# An antibody Fv against a DUF2793 protein

The target is a DUF2793 domain-containing protein from Phenylobacterium: MAASTTVFATGSALGVKLGATATSTPAFAALTRFFGNDGHDYLYVKAHGTISSTGTCIIGAAGSASTDSGSAGWTANVPSGAVANQYFFVKRTTLA

The starting design is an antibody Fv with these heavy and light chains: VH: DVQLQESGPGLVKPSQSLSLTCTVTGYSITSFAYWNWIRQFPGNELEWMGYINHRGIIAYNPSLKSRISITRDTSKNQFFLQLNPVTTEDTATYYCARDNEENTLLEYWGQGTLVTVSA VL: DIKMTQSPSLMSASPGEKVTMTCSASSSLAPKYWYQQKPRSSPKPWIYLTTNLVSGVPARFSGSGSGTSYSLTISSMEAEDAATYYCQQYYDNQYTFGAGTKLEIK

A model of the two together, with the target as the first chain:
Amino acid sequence: MAASTTVFATGSALGVKLGATATSTPAFAALTRFFGNDGHDYLYVKAHGTISSTGTCIIGAAGSASTDSGSAGWTANVPSGAVANQYFFVKRTTLA
Amino acid sequence: DVQLQESGPGLVKPSQSLSLTCTVTGYSITSFAYWNWIRQFPGNELEWMGYINHRGIIAYNPSLKSRISITRDTSKNQFFLQLNPVTTEDTATYYCARDNEENTLLEYWGQGTLVTVSA
Amino acid sequence: DIKMTQSPSLMSASPGEKVTMTCSASSSLAPKYWYQQKPRSSPKPWIYLTTNLVSGVPARFSGSGSGTSYSLTISSMEAEDAATYYCQQYYDNQYTFGAGTKLEIK
Repeated sequence: MAASTTVFATGSALGVKLGATATSTPAFAALTRFFGNDGHDYLYVKAHGTISSTGTCIIGAAGSASTDSGSAGWTANVPSGAVANQYFFVKRTTLA
Repeated sequence: DVQLQESGPGLVKPSQSLSLTCTVTGYSITSFAYWNWIRQFPGNELEWMGYINHRGIIAYNPSLKSRISITRDTSKNQFFLQLNPVTTEDTATYYCARDNEENTLLEYWGQGTLVTVSA
Repeated sequence: DIKMTQSPSLMSASPGEKVTMTCSASSSLAPKYWYQQKPRSSPKPWIYLTTNLVSGVPARFSGSGSGTSYSLTISSMEAEDAATYYCQQYYDNQYTFGAGTKLEIK
């Protein structure tokens, strides 16, 4: 596994599409935080299992995401969902 | 050191319930991880039975869904398997195992406990 | 529905021989793994995410894969490598194991 822990700048990533299709090669370090033009925070996370395109997600300390029916505060924002080991964005469900 | 240890009766009669405990030391079962039950039949085939994760979310092998229950007791740092009813085809060595957060590798396994189902 | 084909089921190799065993997964995207098991022991993690050796695994082991097919290779067989090897995938939130390859030393 390549060095997926590469640190990226946050808050200044203009033009990054925060709803990109999941990929197996990370574009950013897990837990990289972004601010969307919709007023929501986003995190870049790694799927721990099958993720639906808008499912509620639990986020682990290492940036892993799994689907949960609970109120975890994060919602997947990933066209066509993700499978385990793919990277994608989650959106903070409420405006902070 | 993370350690998992299976315990429970080694002999169960057909049509009764199989109940096993996995006792975890060196890692909290509420920390991010998926806690799995896996069994190995006398012919050495491995079958994943199901998991309970650190938030209590459960998934089961569809072939067992009508008979299986996985629960936990976070105060004792234990999780449990119930399989009801059993037949002689459920004779196997039962393992508990933990995956890891980063790559879903089943990293830690218990020693296994043989459960024989016979009259 | 979810199936893994692992071959061969049994093989033998002399010390120094190259050994290759193969599995077929459900999807090219499914994470793929190998476990080593010796008698009276639980399976041990061996290779994760197709190519990565678990810490402590000898460098003579390697993993490779293309599409749904993936393989474990031992470049030069040693007596301690005699064991049963299981492939495994994580697909559709299920851990699915191959039937195993028993590797014996000649």

Numbering is sequential along each chain and follows no antibody convention. All structures and binding effects described here are computed, and none has been measured.

The site combines strands and loops. Target H48 lies in a loop, met by heavy-chain F32, Y34, D99, E101 and T104. Heavy-chain CDR-H2 reaches target I58, in a strand, and D68, in a loop. The light chain covers target G49, T50, A84 and N85. Each mutant is made from the working design, the best so far, and compared with it.

## The heavy-chain loops around target H48

Heavy-chain E101→A seems to diminish predicted affinity sharply. This CDR-H3 glutamate lies along target G60, A62 and S64 and hydrogen-bonds to the backbone of A61 and A62. The mutant cannot be placed reliably on the target. A carboxylate suits exposed backbone amides, and a methyl group presumably leaves them without a partner.

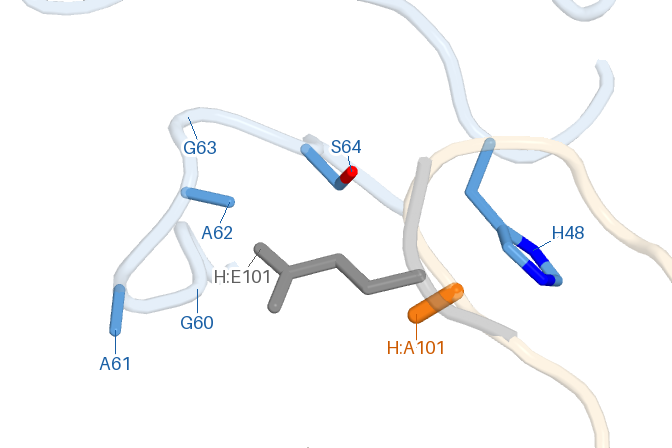
Heavy-chain E101→A near target G60, A61, A62 and S64, with the old side chain gray, the new one orange and target residues blue. In every panel, a dashed line is a polar contact in that particular model; the text counts only contacts that most of the models share.

The sequence containing heavy-chain Y34→T and R55→N is predicted to bind far more loosely. The tyrosine rests against target H48 and S66, and the arginine against target I58. The shorter side chains may fail to reach these surfaces, but the modelled complex is uncertain and their effects cannot be separated.

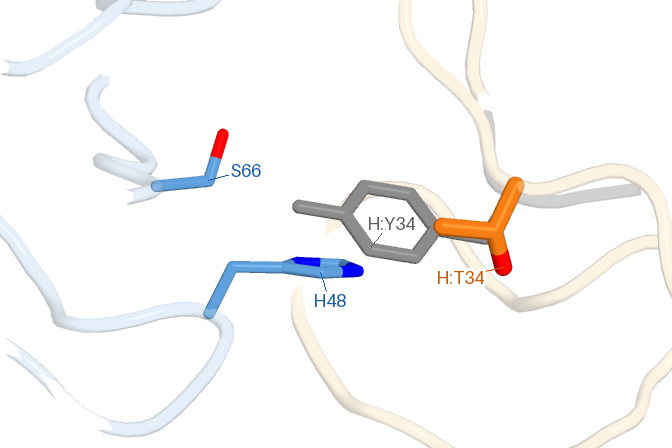
Heavy-chain Y34→T, laid onto the working design's pose, beside target H48 and S66.

Consider heavy-chain D99→E, which is expected to worsen binding greatly. The aspartate, in CDR-H3, hydrogen-bonds to target H48, while the mutant has no dependable binding mode. Glutamate keeps the charge and adds a methylene, so the position seems to demand a precise reach.

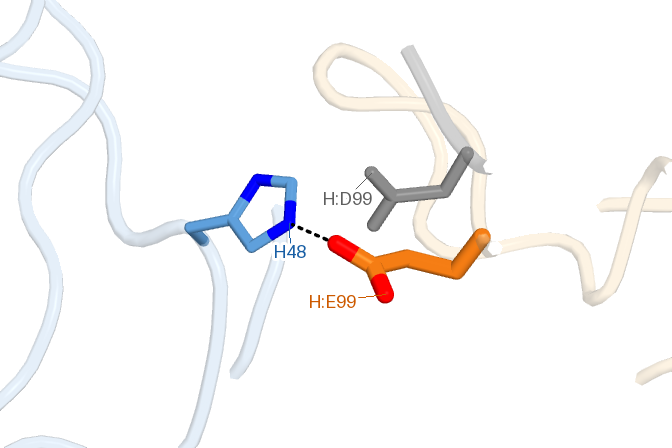
Heavy-chain D99→E beside target H48.

Heavy-chain D99→T with light-chain N52→W appears to cut predicted affinity steeply. The aspartate's bond to target H48 is at stake, whereas the asparagine has no lasting target contact. Losing the carboxylate is a plausible cause, though without a trustworthy structure the tryptophan cannot be excluded.

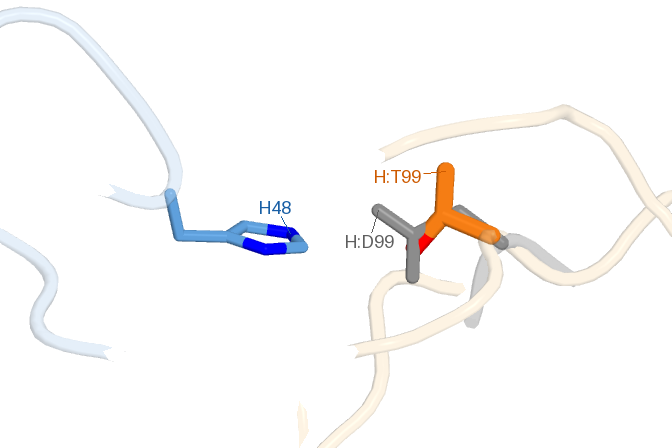
Heavy-chain D99→T beside target H48.

The mutant carrying heavy-chain F32→L binds much more loosely in the prediction. The CDR-H1 phenylalanine lies against target H48, G60 and S64, and with leucine no clear arrangement emerges. A flat ring probably covers the shallow surface around a glycine better than a branched side chain can.

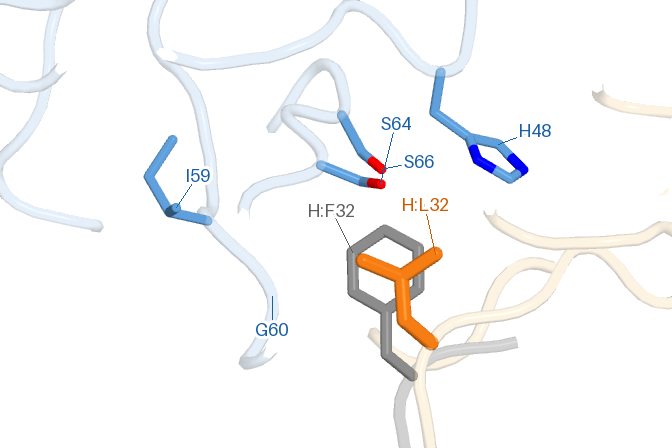
Heavy-chain F32→L near target H48, G60 and S64.

Take heavy-chain F32→Q with light-chain P31→R, which worsens computed binding severely. The ring gives way to a flexible amide, and a compact proline against target A84 becomes long and charged. Either could spoil a close nonpolar fit, but the new contacts cannot be assigned.

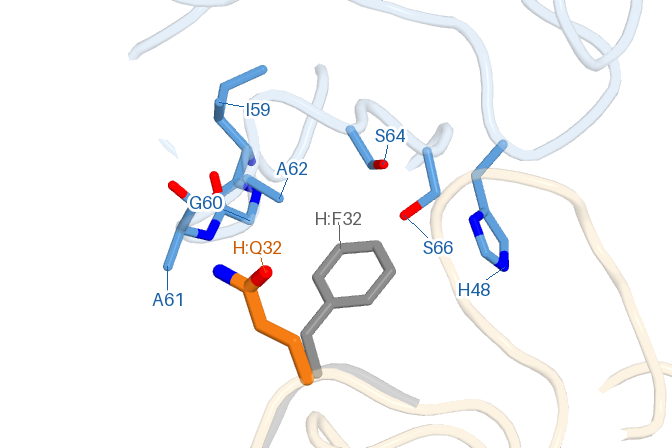
Heavy-chain F32→Q, laid onto the working design's pose, near target H48, G60 and S64.

Heavy-chain D99→S with light-chain L49→F seems to lower predicted affinity greatly. Serine lacks the carboxylate that meets target H48, and phenylalanine enlarges the side chain beside target N85. The mutant's placement is too uncertain to apportion the loss. The starting sequence remains the working design.

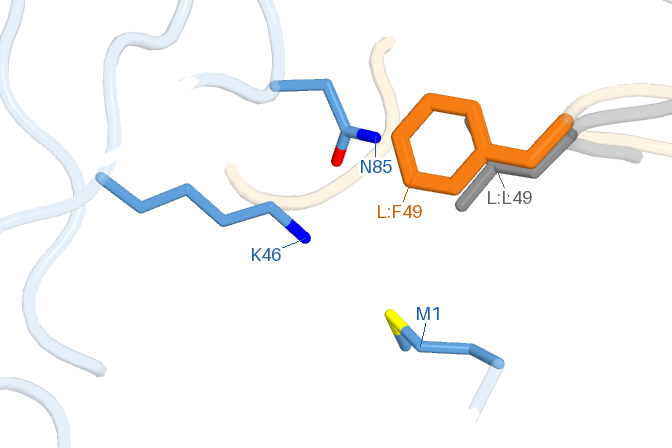
Light-chain L49→F, laid onto the working design's pose, near target K46 and N85.

## CDR-H2 and the contacts with target N85

The sequence containing heavy-chain A59→Y and T104→Q is predicted to bind more tightly. Threonine simply rests on target H48. Glutamine keeps that contact and hydrogen-bonds to the histidine's backbone and side chain, and to target N85. The new tyrosine only grazes target T67, where alanine had no stable contact. Elsewhere, heavy-chain N53 gains a bond to the backbone of target T67, and heavy-chain E101 loses its packing against target A62. Glutamine's long reach and amide group offer the likelier explanation, though neither replacement is tested alone. Both enter the working design.

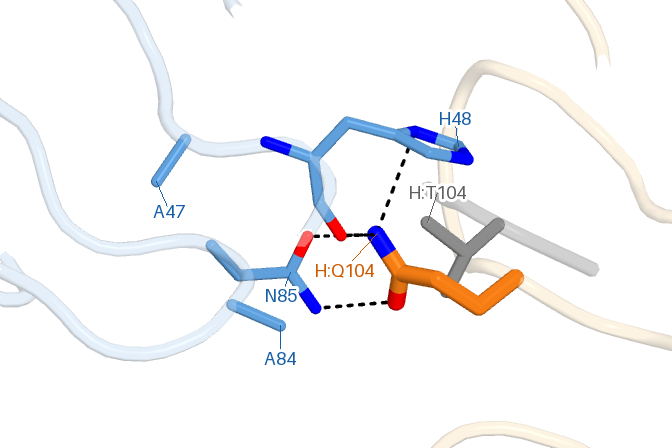
Heavy-chain T104→Q near target H48 and N85.

Consider heavy-chain Y34→F with Q104→T, which tends to worsen modelled binding. Phenylalanine still touches target H48 but cannot make the tyrosine's current hydrogen bond to the backbone of target G49. Threonine likewise touches target H48 while giving up the bonds to it and to N85. Packing alone apparently does not replace these polar contacts, and the pair is dropped.

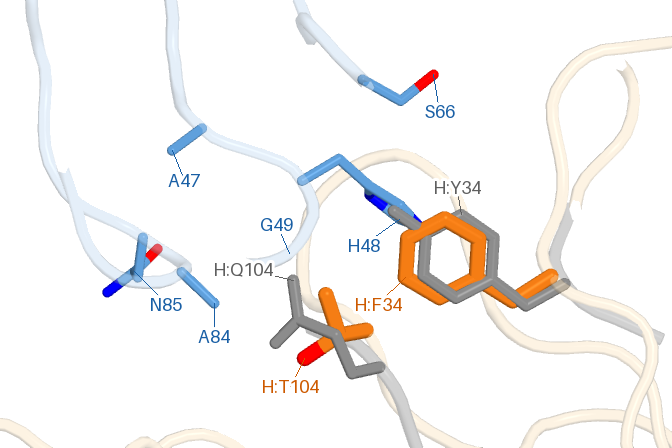
Heavy-chain Q104→T and Y34→F near target H48, G49, S66 and N85.

Heavy-chain R55→A with light-chain L49→F seems to enhance predicted affinity. Arginine by now touches target I58 and forms a salt bridge with D68, whereas alanine merely rests against D68. Phenylalanine turns a marginal contact with target N85 into a fuller one. The salt bridge may be worth little once the cost of desolvating and immobilizing arginine is paid, or the ring may outweigh its loss. Both replacements are kept, which suggests that heavy-chain D99→S was the liability in the earlier pairing.

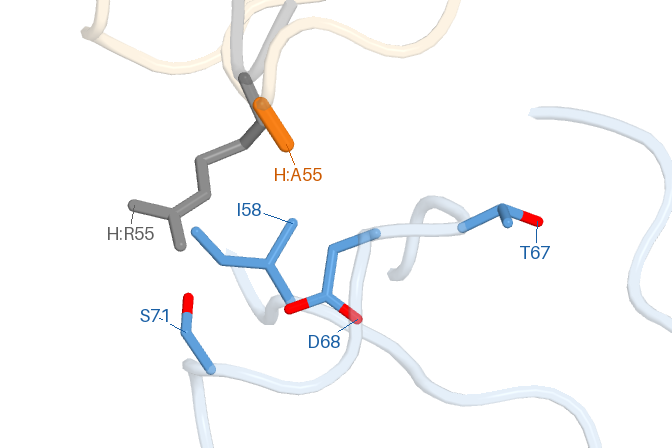
Heavy-chain R55→A near target I58 and D68.

The mutant carrying heavy-chain H54→P is computed to bind more tightly. Proline touches target I58 less than histidine does, so direct contact does not explain the gain. Around it, heavy-chain F32 and A55 settle against target I58, the phenylalanine leaving target H48, A65 and S66, and heavy-chain E102 meets target A62. Proline restricts the backbone and may hold CDR-H2 in a shape that favors this seating. It joins the working design.

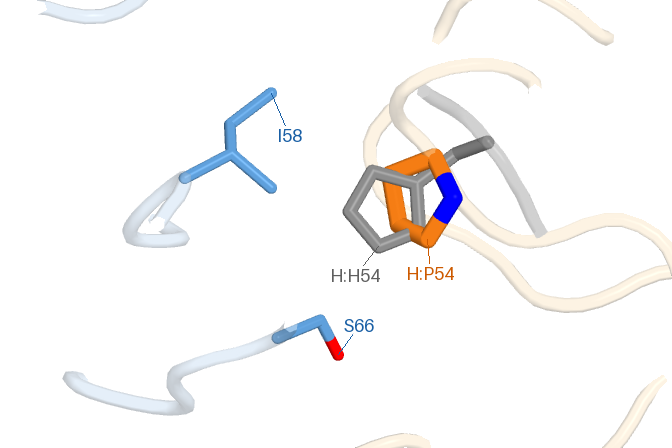
Heavy-chain H54→P beside target I58 and S66.

## The backbone of target T67

Take heavy-chain N53→F with light-chain T51→D, which is expected to worsen binding greatly. Phenylalanine trades the hydrogen bond to the backbone of target T67 for contact with I58 and S66. Light-chain position 51 has no steady contact before or after, but light-chain Y90 loses its bond to target H48. The bulky ring may unseat the interface, although the added charge could contribute.

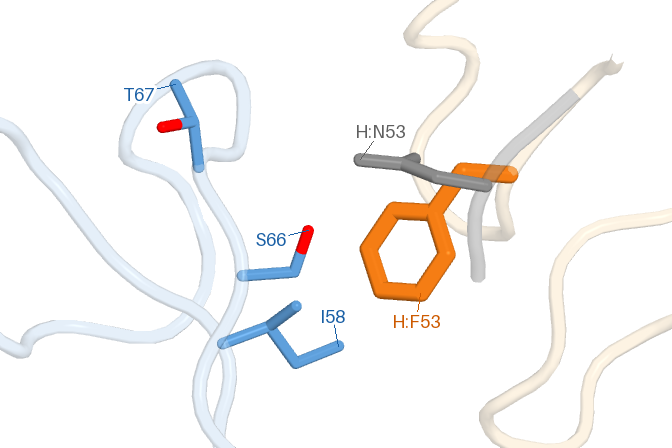
Heavy-chain N53→F near target I58, S66 and T67.

Heavy-chain N53→Q seems to diminish predicted affinity. Glutamine retains an amide but only brushes target S66 and T67, and the backbone bond disappears. Light-chain Y90 also parts from target H48. Asparagine, which stays, appears to have the length that this bond requires.

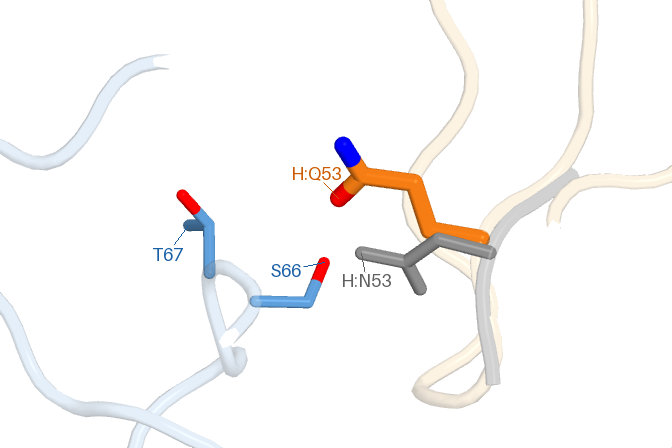
Heavy-chain N53→Q beside target S66 and T67.

## The aromatic contacts and the rim

The sequence containing heavy-chain Y51→F and light-chain L29→T is predicted to bind more loosely. The tyrosine lightly touches target H48, and the leucine skims target S24, V83 and Q86. Neither new residue keeps a stable contact, and light-chain P31 leaves target A84. These marginal positions may help to seat their neighbors.

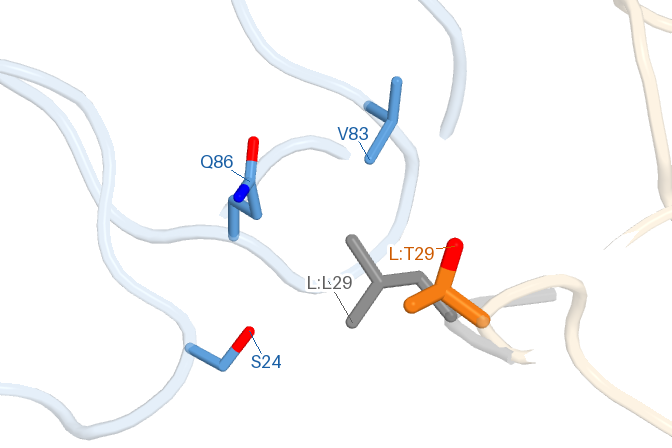
Light-chain L29→T near target S24, V83 and Q86.

Consider heavy-chain F32→V with light-chain L29→Y, which worsens computed binding sharply. Phenylalanine spans target I58, I59, G60 and S64. Valine covers only G60, although its backbone bonds to target H48. The new tyrosine grazes just target S24. Reduced coverage of the strands is a plausible cause, in keeping with heavy-chain F32→L, but the light-chain replacement may share in the loss.

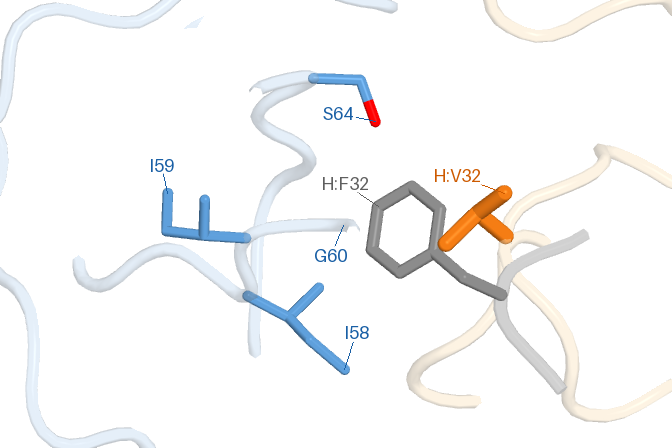
Heavy-chain F32→V near target I58, I59, G60 and S64.

Light-chain Y90→L with D92→S appears to reduce predicted affinity. The CDR-L3 tyrosine hydrogen-bonds to target H48 and lies against H48, G49 and A84, of which leucine reaches only A84. Serine bonds through its backbone to target T50, which aspartate scarcely meets. That gain seems too small to make up for the missing ring and hydroxyl.

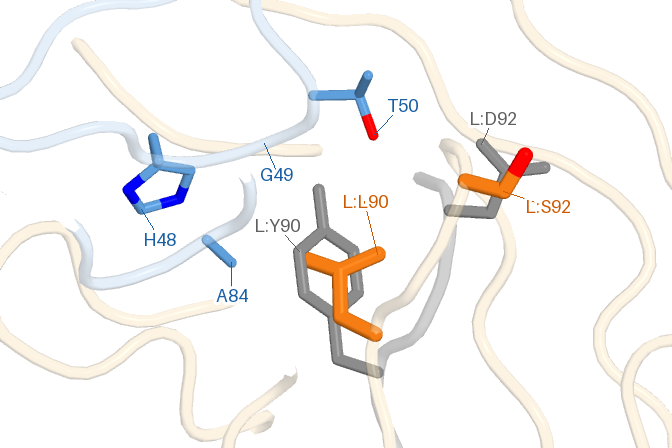
Light-chain Y90→L and D92→S near target H48, G49, T50 and A84.

The mutant carrying heavy-chain F32→Y and light-chain Y90→I is modelled to bind far more loosely. The new tyrosine keeps the phenylalanine's contacts and adds target H48 and S66, with a hydrogen bond to the serine. Isoleucine, however, retains only a faint touch on target A84. Bonds from heavy-chain Q104 to target N85 and from light-chain N93 to target T50 are also lost. Removing the light-chain ring is the likelier cause, and the effect of heavy-chain F32→Y alone remains unknown.

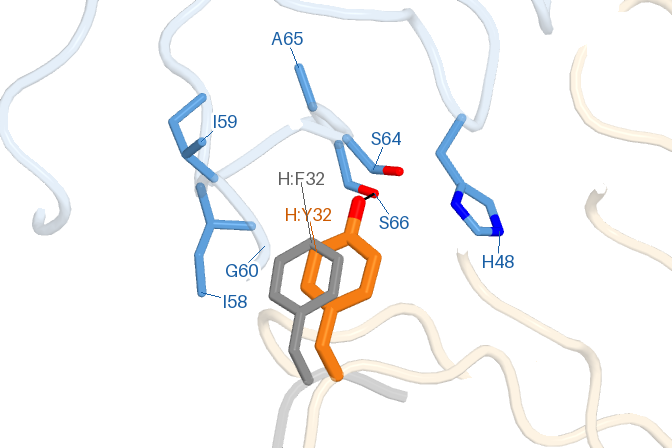
Heavy-chain F32→Y near target H48, I58, G60, S64 and S66.

Take heavy-chain I57→M with Y59→R, which tends to worsen predicted binding. Methionine keeps isoleucine's contact with target D68 and adds S69, while arginine loses the tyrosine's slight touch on target T67. These local changes explain little. Light-chain Y90 again disengages from target H48, which suggests a wider shift in the fit.

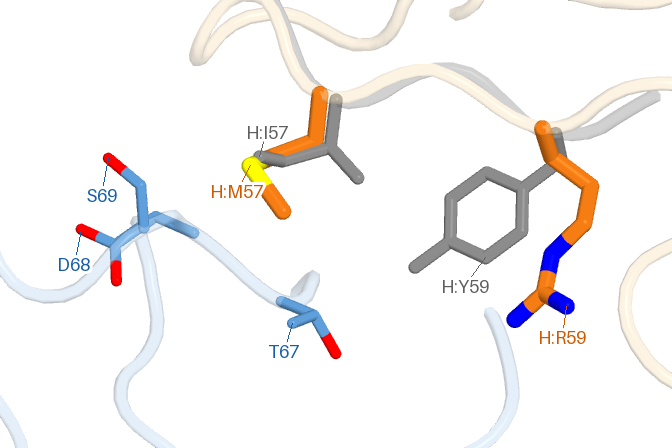
Heavy-chain I57→M and Y59→R near target T67, D68 and S69.

## The whole interface

The best design carries heavy-chain H54→P, R55→A, A59→Y and T104→Q with light-chain L49→F, and is predicted to bind far better than the start.

Its sequence is: VH: DVQLQESGPGLVKPSQSLSLTCTVTGYSITSFAYWNWIRQFPGNELEWMGYINPAGIIYYNPSLKSRISITRDTSKNQFFLQLNPVTTEDTATYYCARDNEENQLLEYWGQGTLVTVSA VL: DIKMTQSPSLMSASPGEKVTMTCSASSSLAPKYWYQQKPRSSPKPWIYFTTNLVSGVPARFSGSGSGTSYSLTISSMEAEDAATYYCQQYYDNQYTFGAGTKLEIK

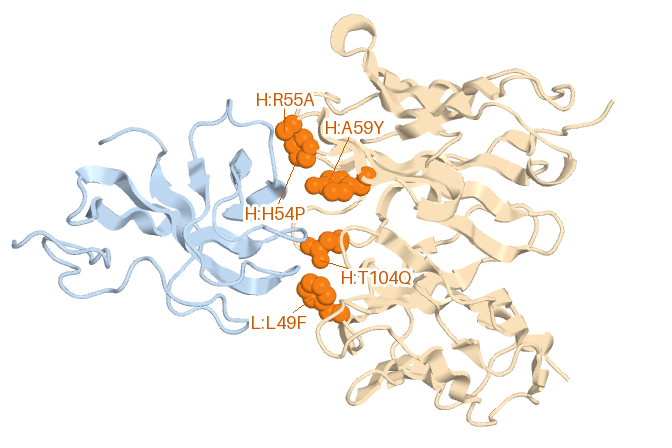
The final complex, with the target pale blue, the binder pale orange and side chains that differ from the start as orange spheres.

The predictions favor a binder that surrounds target H48 with well-placed polar groups and rings: a short carboxylate at heavy-chain 99, tyrosines at heavy-chain 34 and light-chain 90, and a glutamine at heavy-chain 104 that also reaches target N85. They favor a flat aromatic ring at heavy-chain 32 over target I58 to G60, glutamate at heavy-chain 101 beside target S64, and asparagine at heavy-chain 53 for the backbone of target T67.

At the edges, the preference is for proline at heavy-chain 54 and, as a pair, a small residue at heavy-chain 55 with phenylalanine at light-chain 49. Single replacements support the choices at heavy-chain 32, 53, 54, 99 and 101, while the rest are inferred from pairs.

The predictions disfavor exchanging the interface rings for branched side chains, stripping away the polar groups around target H48 and S64, and lengthening heavy-chain D99 or N53 by even a methylene. On this surface, reach and shape appear to matter as much as chemical class.